Engineer: The target is an Arm DNA-binding domain-containing protein from Pseudomonas. The site mixes acidic and nonpolar side chains across a helix and the loop that follows it. How does a minibinder cover the greasy parts without stranding the charges?

Analyst: It has to match both shape and polarity, position by position. Every structure and binding outcome we discuss comes from computation, not from experiment.

Engineer: Here is the target sequence: MPKLTAKLIENLKDYGKYDDGDGLRLVIRKSGKAWVLRYQLAGKRKEIGLGPYPHYGLKEARSRADTHRALIREGIDPLTESPLVF

The starting binder, our first template, is: ESIVDALLSGDLRRLARAARRHARVAVNRNADGRPVAVIFLPGRLSRSEIRRIERAMGRRLRVIPVNDEFTLLRLTREEDTAAFLAELEREEHQ

Predicted starting complex, target first:
Amino acid sequence: MPKLTAKLIENLKDYGKYDDGDGLRLVIRKSGKAWVLRYQLAGKRKEIGLGPYPHYGLKEARSRADTHRALIREGIDPLTESPLVF
Amino acid sequence: ESIVDALLSGDLRRLARAARRHARVAVNRNADGRPVAVIFLPGRLSRSEIRRIERAMGRRLRVIPVNDEFTLLRLTREEDTAAFLAELEREEHQ
């Protein structure tokens, strides 16, 4: 499937899952549009939400996916992030 | 003080203060379940900057280039992670 573009996303109306590559998807449901990153860590398939569209556009979603992929390559699960309590 | 200057000093207190002002800090877990402090530094570091940091910090820190928007910095030793987080907490009470 071709990678997404900002123009394509603006015109997407149908419910579904739309791949941008390397596990990044835009998911369109009745409840709204959201970015998801699918990944594998320690042999297990996992998925983490990257936030709603259009609050996060394509460029922002890709950057957030890249950051999570970097953690995953280091063996760090992004789902385990704890907020710092100050 | 910039995060790079703090890193070149090898001083975790300077690093914590710089990170509080210029970056986001998170705690994640590795595959063994142990805590890992990760600093989300805005921007890219040059190859020269990375080499200087690696000479100063050795294996105590991993520099993880991501893209033009972010570089990740990971403290590799539990003692360093604890000291870094303790300094961040101390700054909260000042």
């Amino acid at each position: 499937m071709p990678k997404l573009t900002a123009k394509l996303i603006e015109n997407l109306k149908d419910y579904g899952k739309y791949d941008d590559g390397d596990g990044l998807r835009l998911v369109i449901r009745k409840s709204g549009k959201a970015w998801v990153l699918r990944y594998q860590l320690a042999g297990k398939r996992k998925e983490i939400g990257l936030g709603p569209y259009p609050h996060y556009g394509l460029k922002e979603a890709r950057s957030r996916a890249d950051t999570h992929r970097a953690l995953i390559r280091e063996g760090i699960d992004p789902l385990t992030e704890s907020p710092l309590v100050f | 003080e910039s995060i790079v200057d703090a890193l070149l000093s090898g001083d975790l207190r300077r690093l914590a203060r710089a990170a509080r002002r210029h970056a986001r800090v998170a705690v994640n877990r590795n595959a063994d379940g142990r805590p890992v402090a990760v600093i989300f530094l805005p921007g890219r570091l040059s190859r020269s900057e990375i080499r200087r940091i690696e000479r100063a910090m050795g294996r105590r820190l991993r520099v993880i280039p991501v893209n033009d928007e972010f570089t990740l910095l990971r403290l590799t030793r539990e003692e360093d992670t604890a000291a870094f987080l303790a300094e961040l907490e101390r700054e909260e009470h000042q």

How do they meet?

Analyst: The binder's first strand runs along the target's loop, making backbone hydrogen bonds with target Asp77, Thr80 and Ser82. Its other strands face the target's helix, around Thr67, Leu71 and Glu74, and its last helix touches target Phe86.

Engineer: What happens with threonine in place of the binder's Asn28, on the first strand?

Analyst: Computed binding goes down sharply. Asn28 lies against target Ile76 and Glu81 and hydrogen-bonds to the backbone of Asp77. With threonine, the complex has no reliable predicted arrangement. A short side chain that branches close to the backbone may lack the reach this spot needs. We keep asparagine.

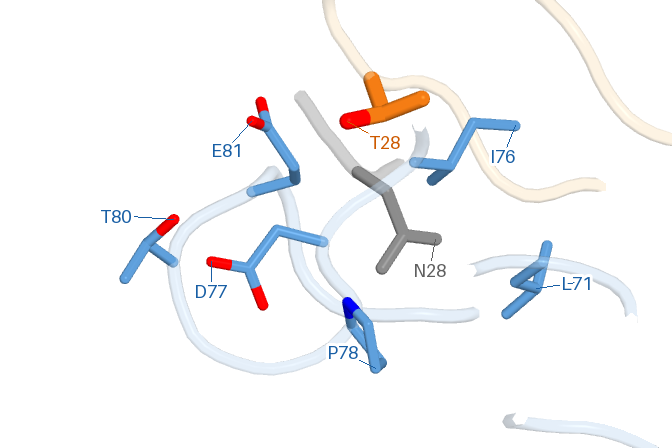
Threonine in place of binder Asn28 near target Ile76, Asp77 and Glu81, with the old side chain gray, the new one orange and target residues blue. These views use one predicted model apiece and draw its polar contacts as dashes; a bond that most other predictions lack is treated as absent in the text.

Engineer: And phenylalanine in place of Val38, on the binder's second strand?

Analyst: That is predicted to bind far worse. Valine touches target Leu71, and the ring adds Glu74 and Ile76. But the binder's first strand loses the Arg24 salt bridge to target Glu81, the Val25 contact with Leu84 and the Asn28 hydrogen bond to Asp77. The extra bulk probably displaces the neighboring strand, so valine stays.

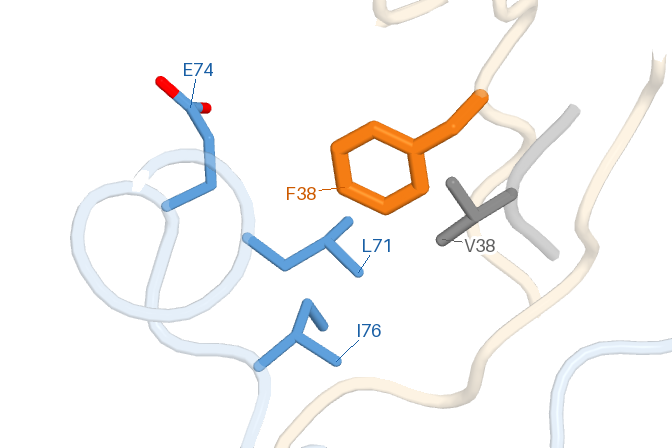
Phenylalanine in place of binder Val38, with target Leu71, Glu74 and Ile76.

Engineer: What about asparagine in place of the binder's Val27?

Analyst: It is expected to hurt. This first-strand residue keeps its backbone pairing with target Ser82, and the amide adds a hydrogen bond to the same serine. However, binder Arg24 loses its salt bridge, and binder Asn28 and Arg29 both let go of target Asp77. The local gain seems to unsettle the rest of the strand, and the template is unchanged.

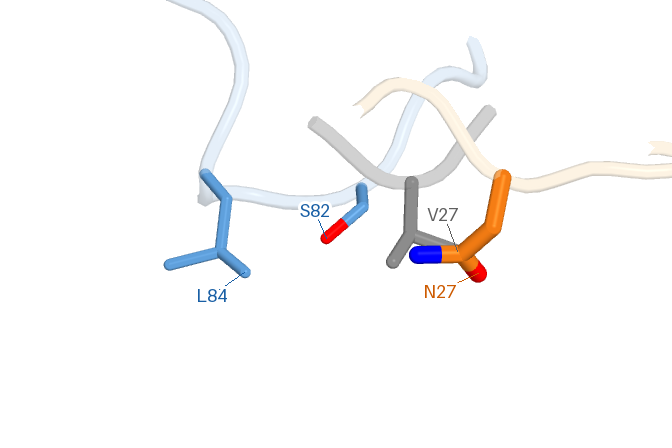
Asparagine in place of binder Val27, with target Ser82 and Leu84.

Engineer: On the binder's third strand, what does glutamine in place of Val66 do?

Analyst: The predicted effect is strongly deleterious. Valine rests against the target's Asp66, while the glutamine design has no dependable binding geometry. A longer, polar side chain may fit poorly against the helix, though there are no trustworthy new contacts to confirm that.

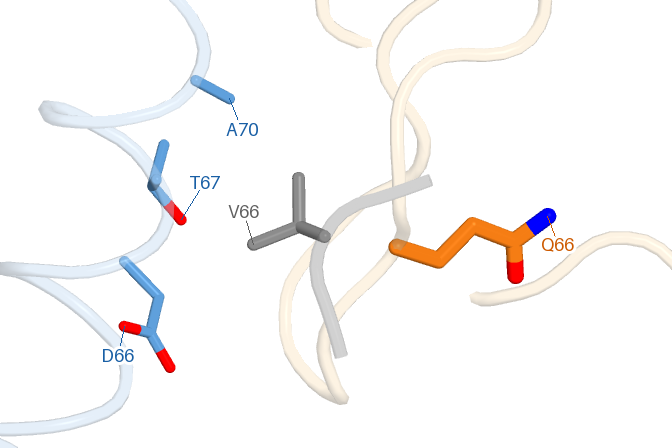
Glutamine in place of binder Val66, with target Asp66, Thr67 and Ala70.

Engineer: And arginine in place of that same Val66?

Analyst: It too is predicted to bind much worse. Arginine could in principle pair with the target's Asp66, but valine's contact gives way to an uncertain placement of the whole binder. The two substitutions suggest that compact shape matters more here than polar partnering. Valine remains.

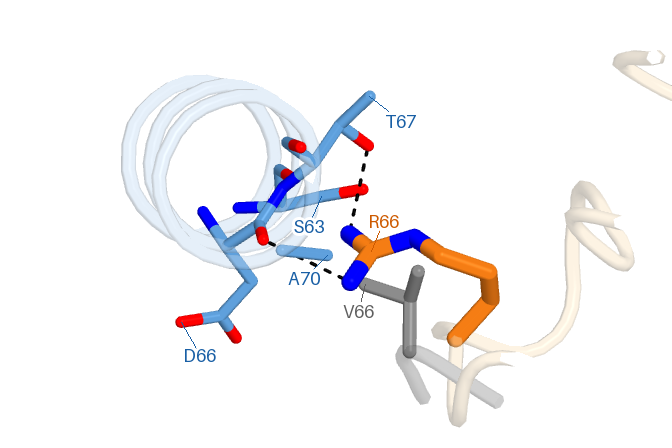
Arginine in place of binder Val66, with target Ser63, Asp66, Thr67 and Ala70.

Engineer: How does leucine in place of Glu69, in a binder loop, fare?

Analyst: Computed binding falls steeply. Glutamate hydrogen-bonds to target Ser63, which leucine's side chain cannot do, and no convincing complex emerges. This end of the interface probably needs a polar partner, so we leave leucine behind.

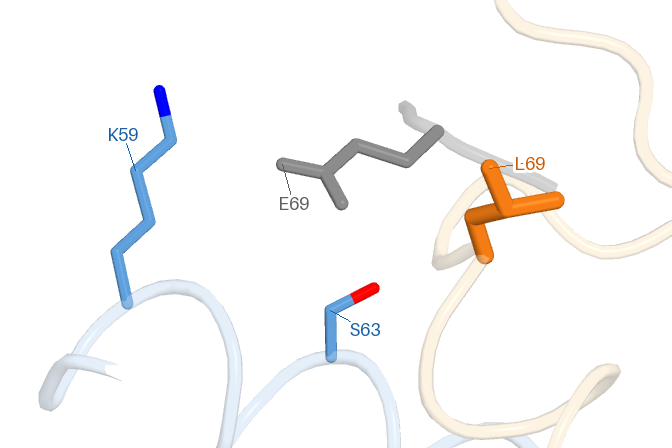
Leucine in place of binder Glu69, with the variant laid onto the earlier design's pose beside target Lys59 and Ser63.

Engineer: Back on the binder's first strand, what about lysine in place of Ala26?

Analyst: It is predicted to be neutral. Like alanine, lysine touches target Glu81, and it forms no salt bridge. Binder Arg24 loses its own bridge to that glutamate, while binder Val25 trades target Leu84 for packing and backbone pairing with Phe86. The changes may simply cancel, and alanine stays.

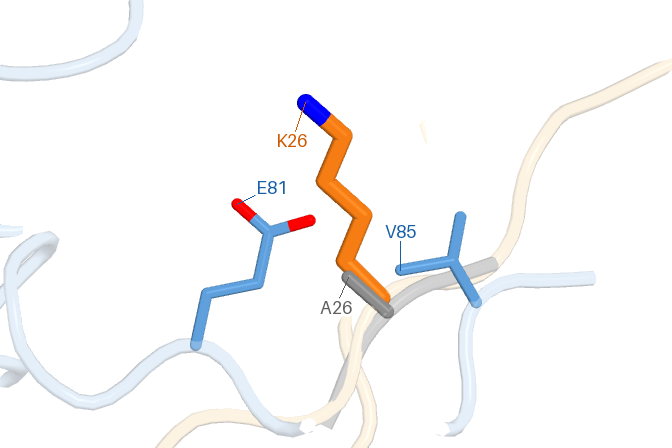
Lysine in place of binder Ala26, with target Glu81 and Val85.

Engineer: And tyrosine in place of the binder's Val27?

Analyst: This design is predicted to bind worse. The backbone bond to target Ser82 survives, and the ring lies against Ser82 and Leu84. Some contacts appear elsewhere, but binder Arg29 loses its hold on target Asp77 and Thr80. As with asparagine, a gain here accompanies losses along the strand, so compact, nonpolar valine may seat it best. We retain it.

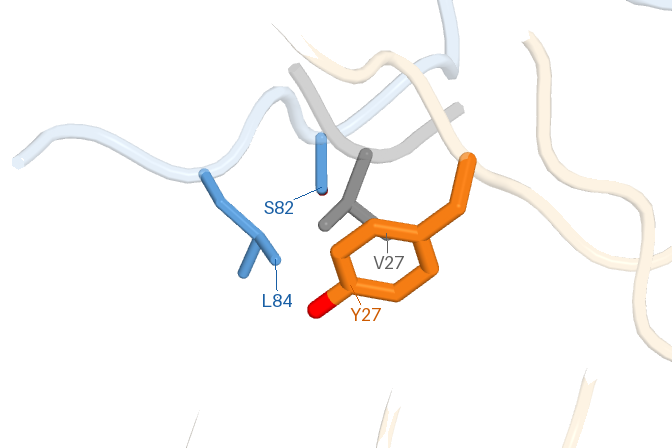
Tyrosine in place of binder Val27, with target Ser82 and Leu84.

Engineer: What about two binder substitutions together, aspartate in place of Glu69 and lysine in place of Arg74?

Analyst: The pair is expected to help, and this design becomes the template. Asp69 keeps the loop's hydrogen bond to target Ser63. Lys74, on the fourth strand, keeps the salt bridge to target Glu74 and the contact with Ile76. Both charges are preserved on smaller side chains. The unchanged contacts don't explain the gain, and neither substitution can be credited alone.

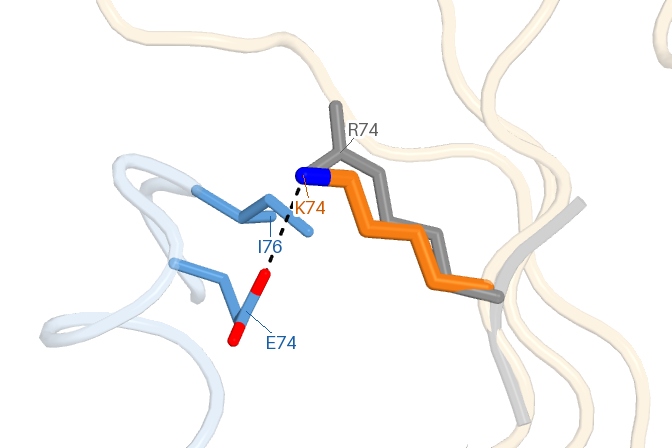
Lysine in place of binder Arg74, with target Glu74 and Ile76.

Engineer: What does serine in place of the binder's Arg29 do?

Analyst: Computed binding goes up, and serine joins the template. This first-strand position still touches target Thr80 and hydrogen-bonds to it through the backbone. Its pairing with target Asp77 goes, as does the backbone bond from binder Ala31 to target Gly75, but binder Asn28 gains a hydrogen bond to Thr80. Arginine makes no salt bridge here, so shedding its bulky charged group may let the strand settle.

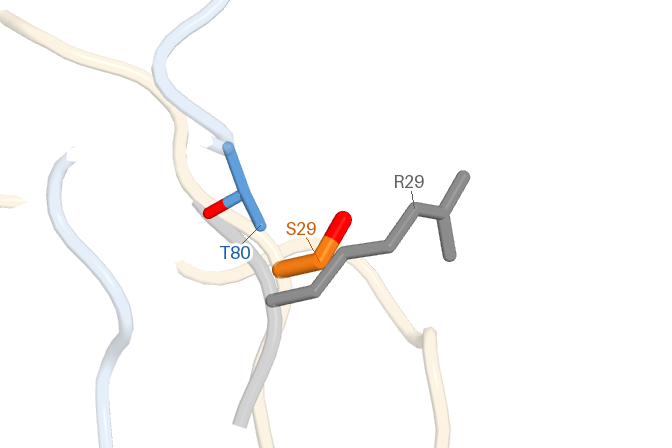
Serine in place of binder Arg29, with target Thr80.

Engineer: And serine in place of Ala31, in the binder loop just beyond?

Analyst: That is expected to hurt badly. Alanine only grazes target Gly75, and serine finds no lasting partner. Binder Ser29 loses target Thr80 and binder Val25 loses Leu84, although new contacts form with the target's helix. The loop may influence how the first strand lies, but the local contacts hardly account for so large an effect. Alanine stays.

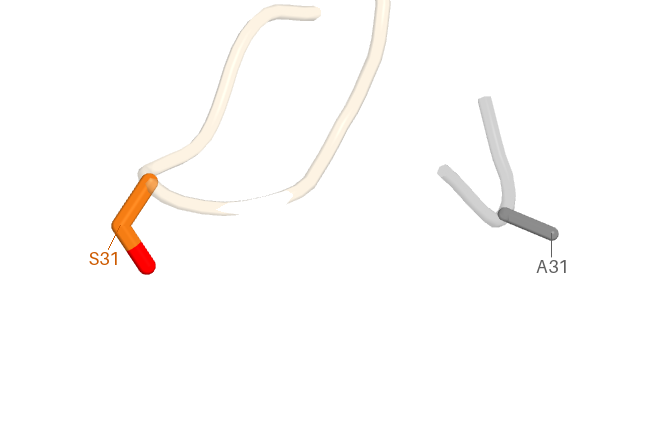
Serine in place of binder Ala31, with the old binder laid onto the new pose and no target residue close enough to be drawn.

Engineer: What happens with tyrosine in place of the binder's Asn28?

Analyst: It is predicted to be beneficial, so the template takes Tyr28. Asparagine's hydrogen bonds to target Asp77 and Thr80 disappear, along with some peripheral packing. The ring keeps contact with target Ile76 and Glu81 and extends to Leu71 and Pro78. Covering that largely nonpolar patch apparently outweighs the lost bonds. Threonine would offer neither those bonds' original geometry nor the ring's reach.

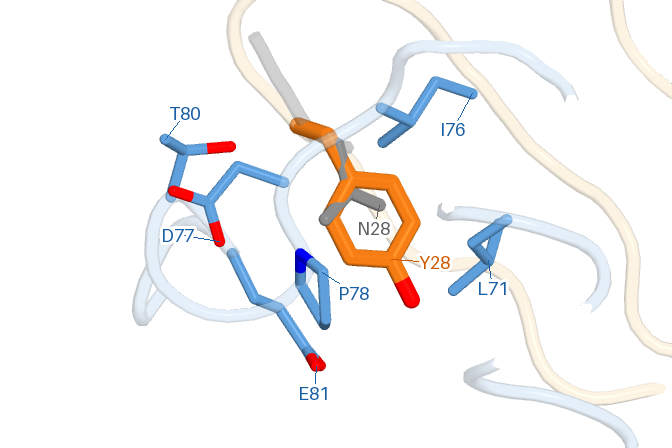
Tyrosine in place of binder Asn28, with target Leu71, Ile76, Asp77, Pro78, Thr80 and Glu81.

Engineer: How about lysine in place of Arg44 together with valine in place of Ile64, both on the binder?

Analyst: Computed binding is about the same. Loop position 44 has no persistent target contact with either residue, and Val64 on the third strand touches target Glu74 as isoleucine does. Small gains elsewhere, including a hydrogen bond from binder Tyr28 to target Glu81, bring no clear advantage. Neither substitution is carried forward.

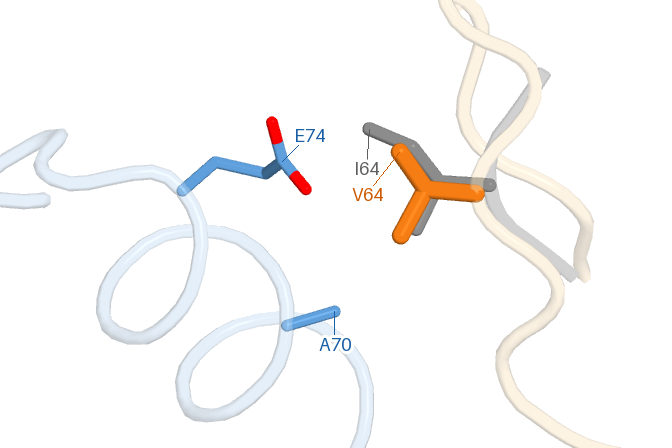
Valine in place of binder Ile64, with target Ala70 and Glu74.

Engineer: And alanine in place of Arg20, on the binder's second helix?

Analyst: The prediction is neutral. Arginine just brushes target Phe86 and alanine makes no stable contact, while binder Glu92 picks up Phe86 and binder Val27 picks up Leu84. Position 20 seems peripheral, and the template keeps arginine.

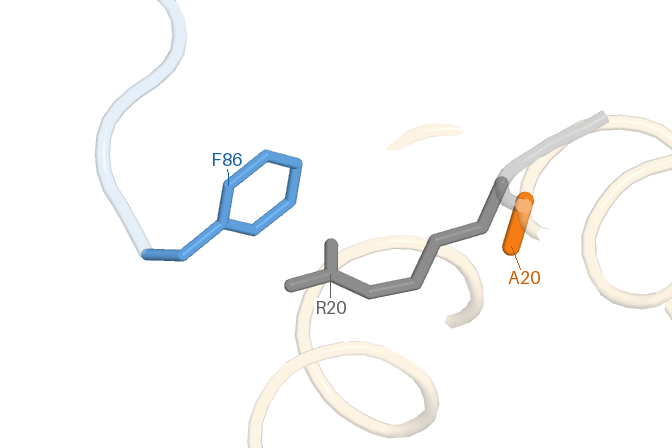
Alanine in place of binder Arg20, with target Phe86.

Engineer: What about tyrosine in place of Leu88, on the binder's last helix?

Analyst: It is expected neither to help nor to hurt. Leucine touches target Phe86, and tyrosine adds Leu84, which binder Val25 and Val27 now also reach. The target's tail may be too pliable for extra packing to count for much. Leucine stays.

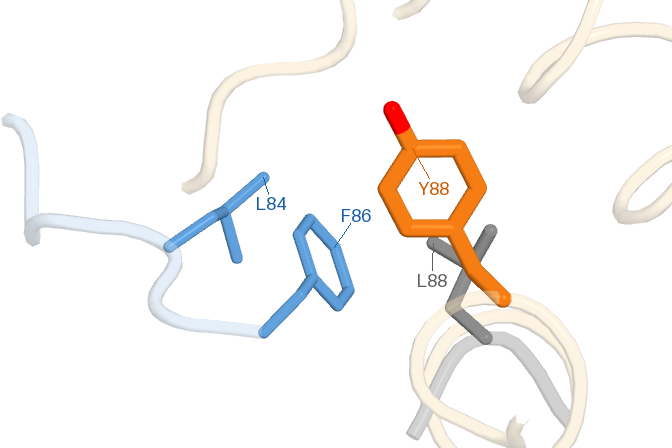
Tyrosine in place of binder Leu88, with target Leu84 and Phe86.

Engineer: And glutamine in place of the binder's Ser29?

Analyst: It is predicted to bind about as well, so we keep serine. Both residues touch target Thr80 and hydrogen-bond to it through the backbone, and binder Val36 regains target Ile76. Since the longer glutamine is tolerated, serine's advantage over arginine probably isn't just its small size.

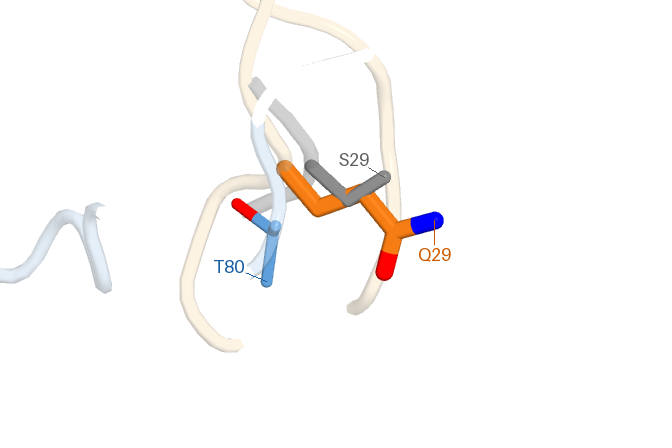
Glutamine in place of binder Ser29, with target Thr80.

Engineer: Which design comes out best overall?

Analyst: The one carrying Tyr28, Ser29, Asp69 and Lys74. It is predicted to bind far better than the start, with a confidently modelled interface.

Its sequence is: ESIVDALLSGDLRRLARAARRHARVAVYSNADGRPVAVIFLPGRLSRSEIRRIERAMGRRLRVIPVNDDFTLLKLTREEDTAAFLAELEREEHQ

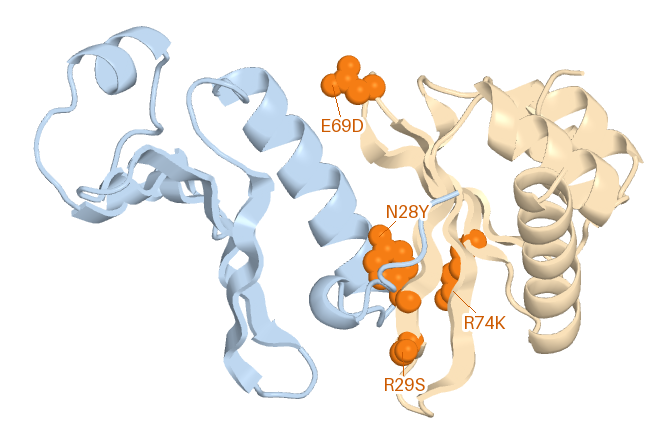
The whole final complex, with the target pale blue, the binder pale orange and the side chains that differ from the start as orange spheres.

Engineer: So what does this target want from a binder?

Analyst: The predictions favor a strand whose backbone bonds to target Ser82 and Thr80. On that binder strand, they favor valine at 27, an aromatic ring at 28 to cover target Leu71, Ile76 and Pro78, and an uncharged polar residue at 29. Against the target's helix, compact valines suit binder positions 38 and 66. An acidic residue at binder 69 meets target Ser63, while basic residues at binder 62 and 74 pair with target Glu74.

They disfavor a bulky ring at binder 38, long polar side chains at 66, leucine at 69, threonine at 28, serine at 31, and asparagine or tyrosine at 27. Extra packing against the target's tail makes little predicted difference, and a new contact is worth little if it unseats the first strand.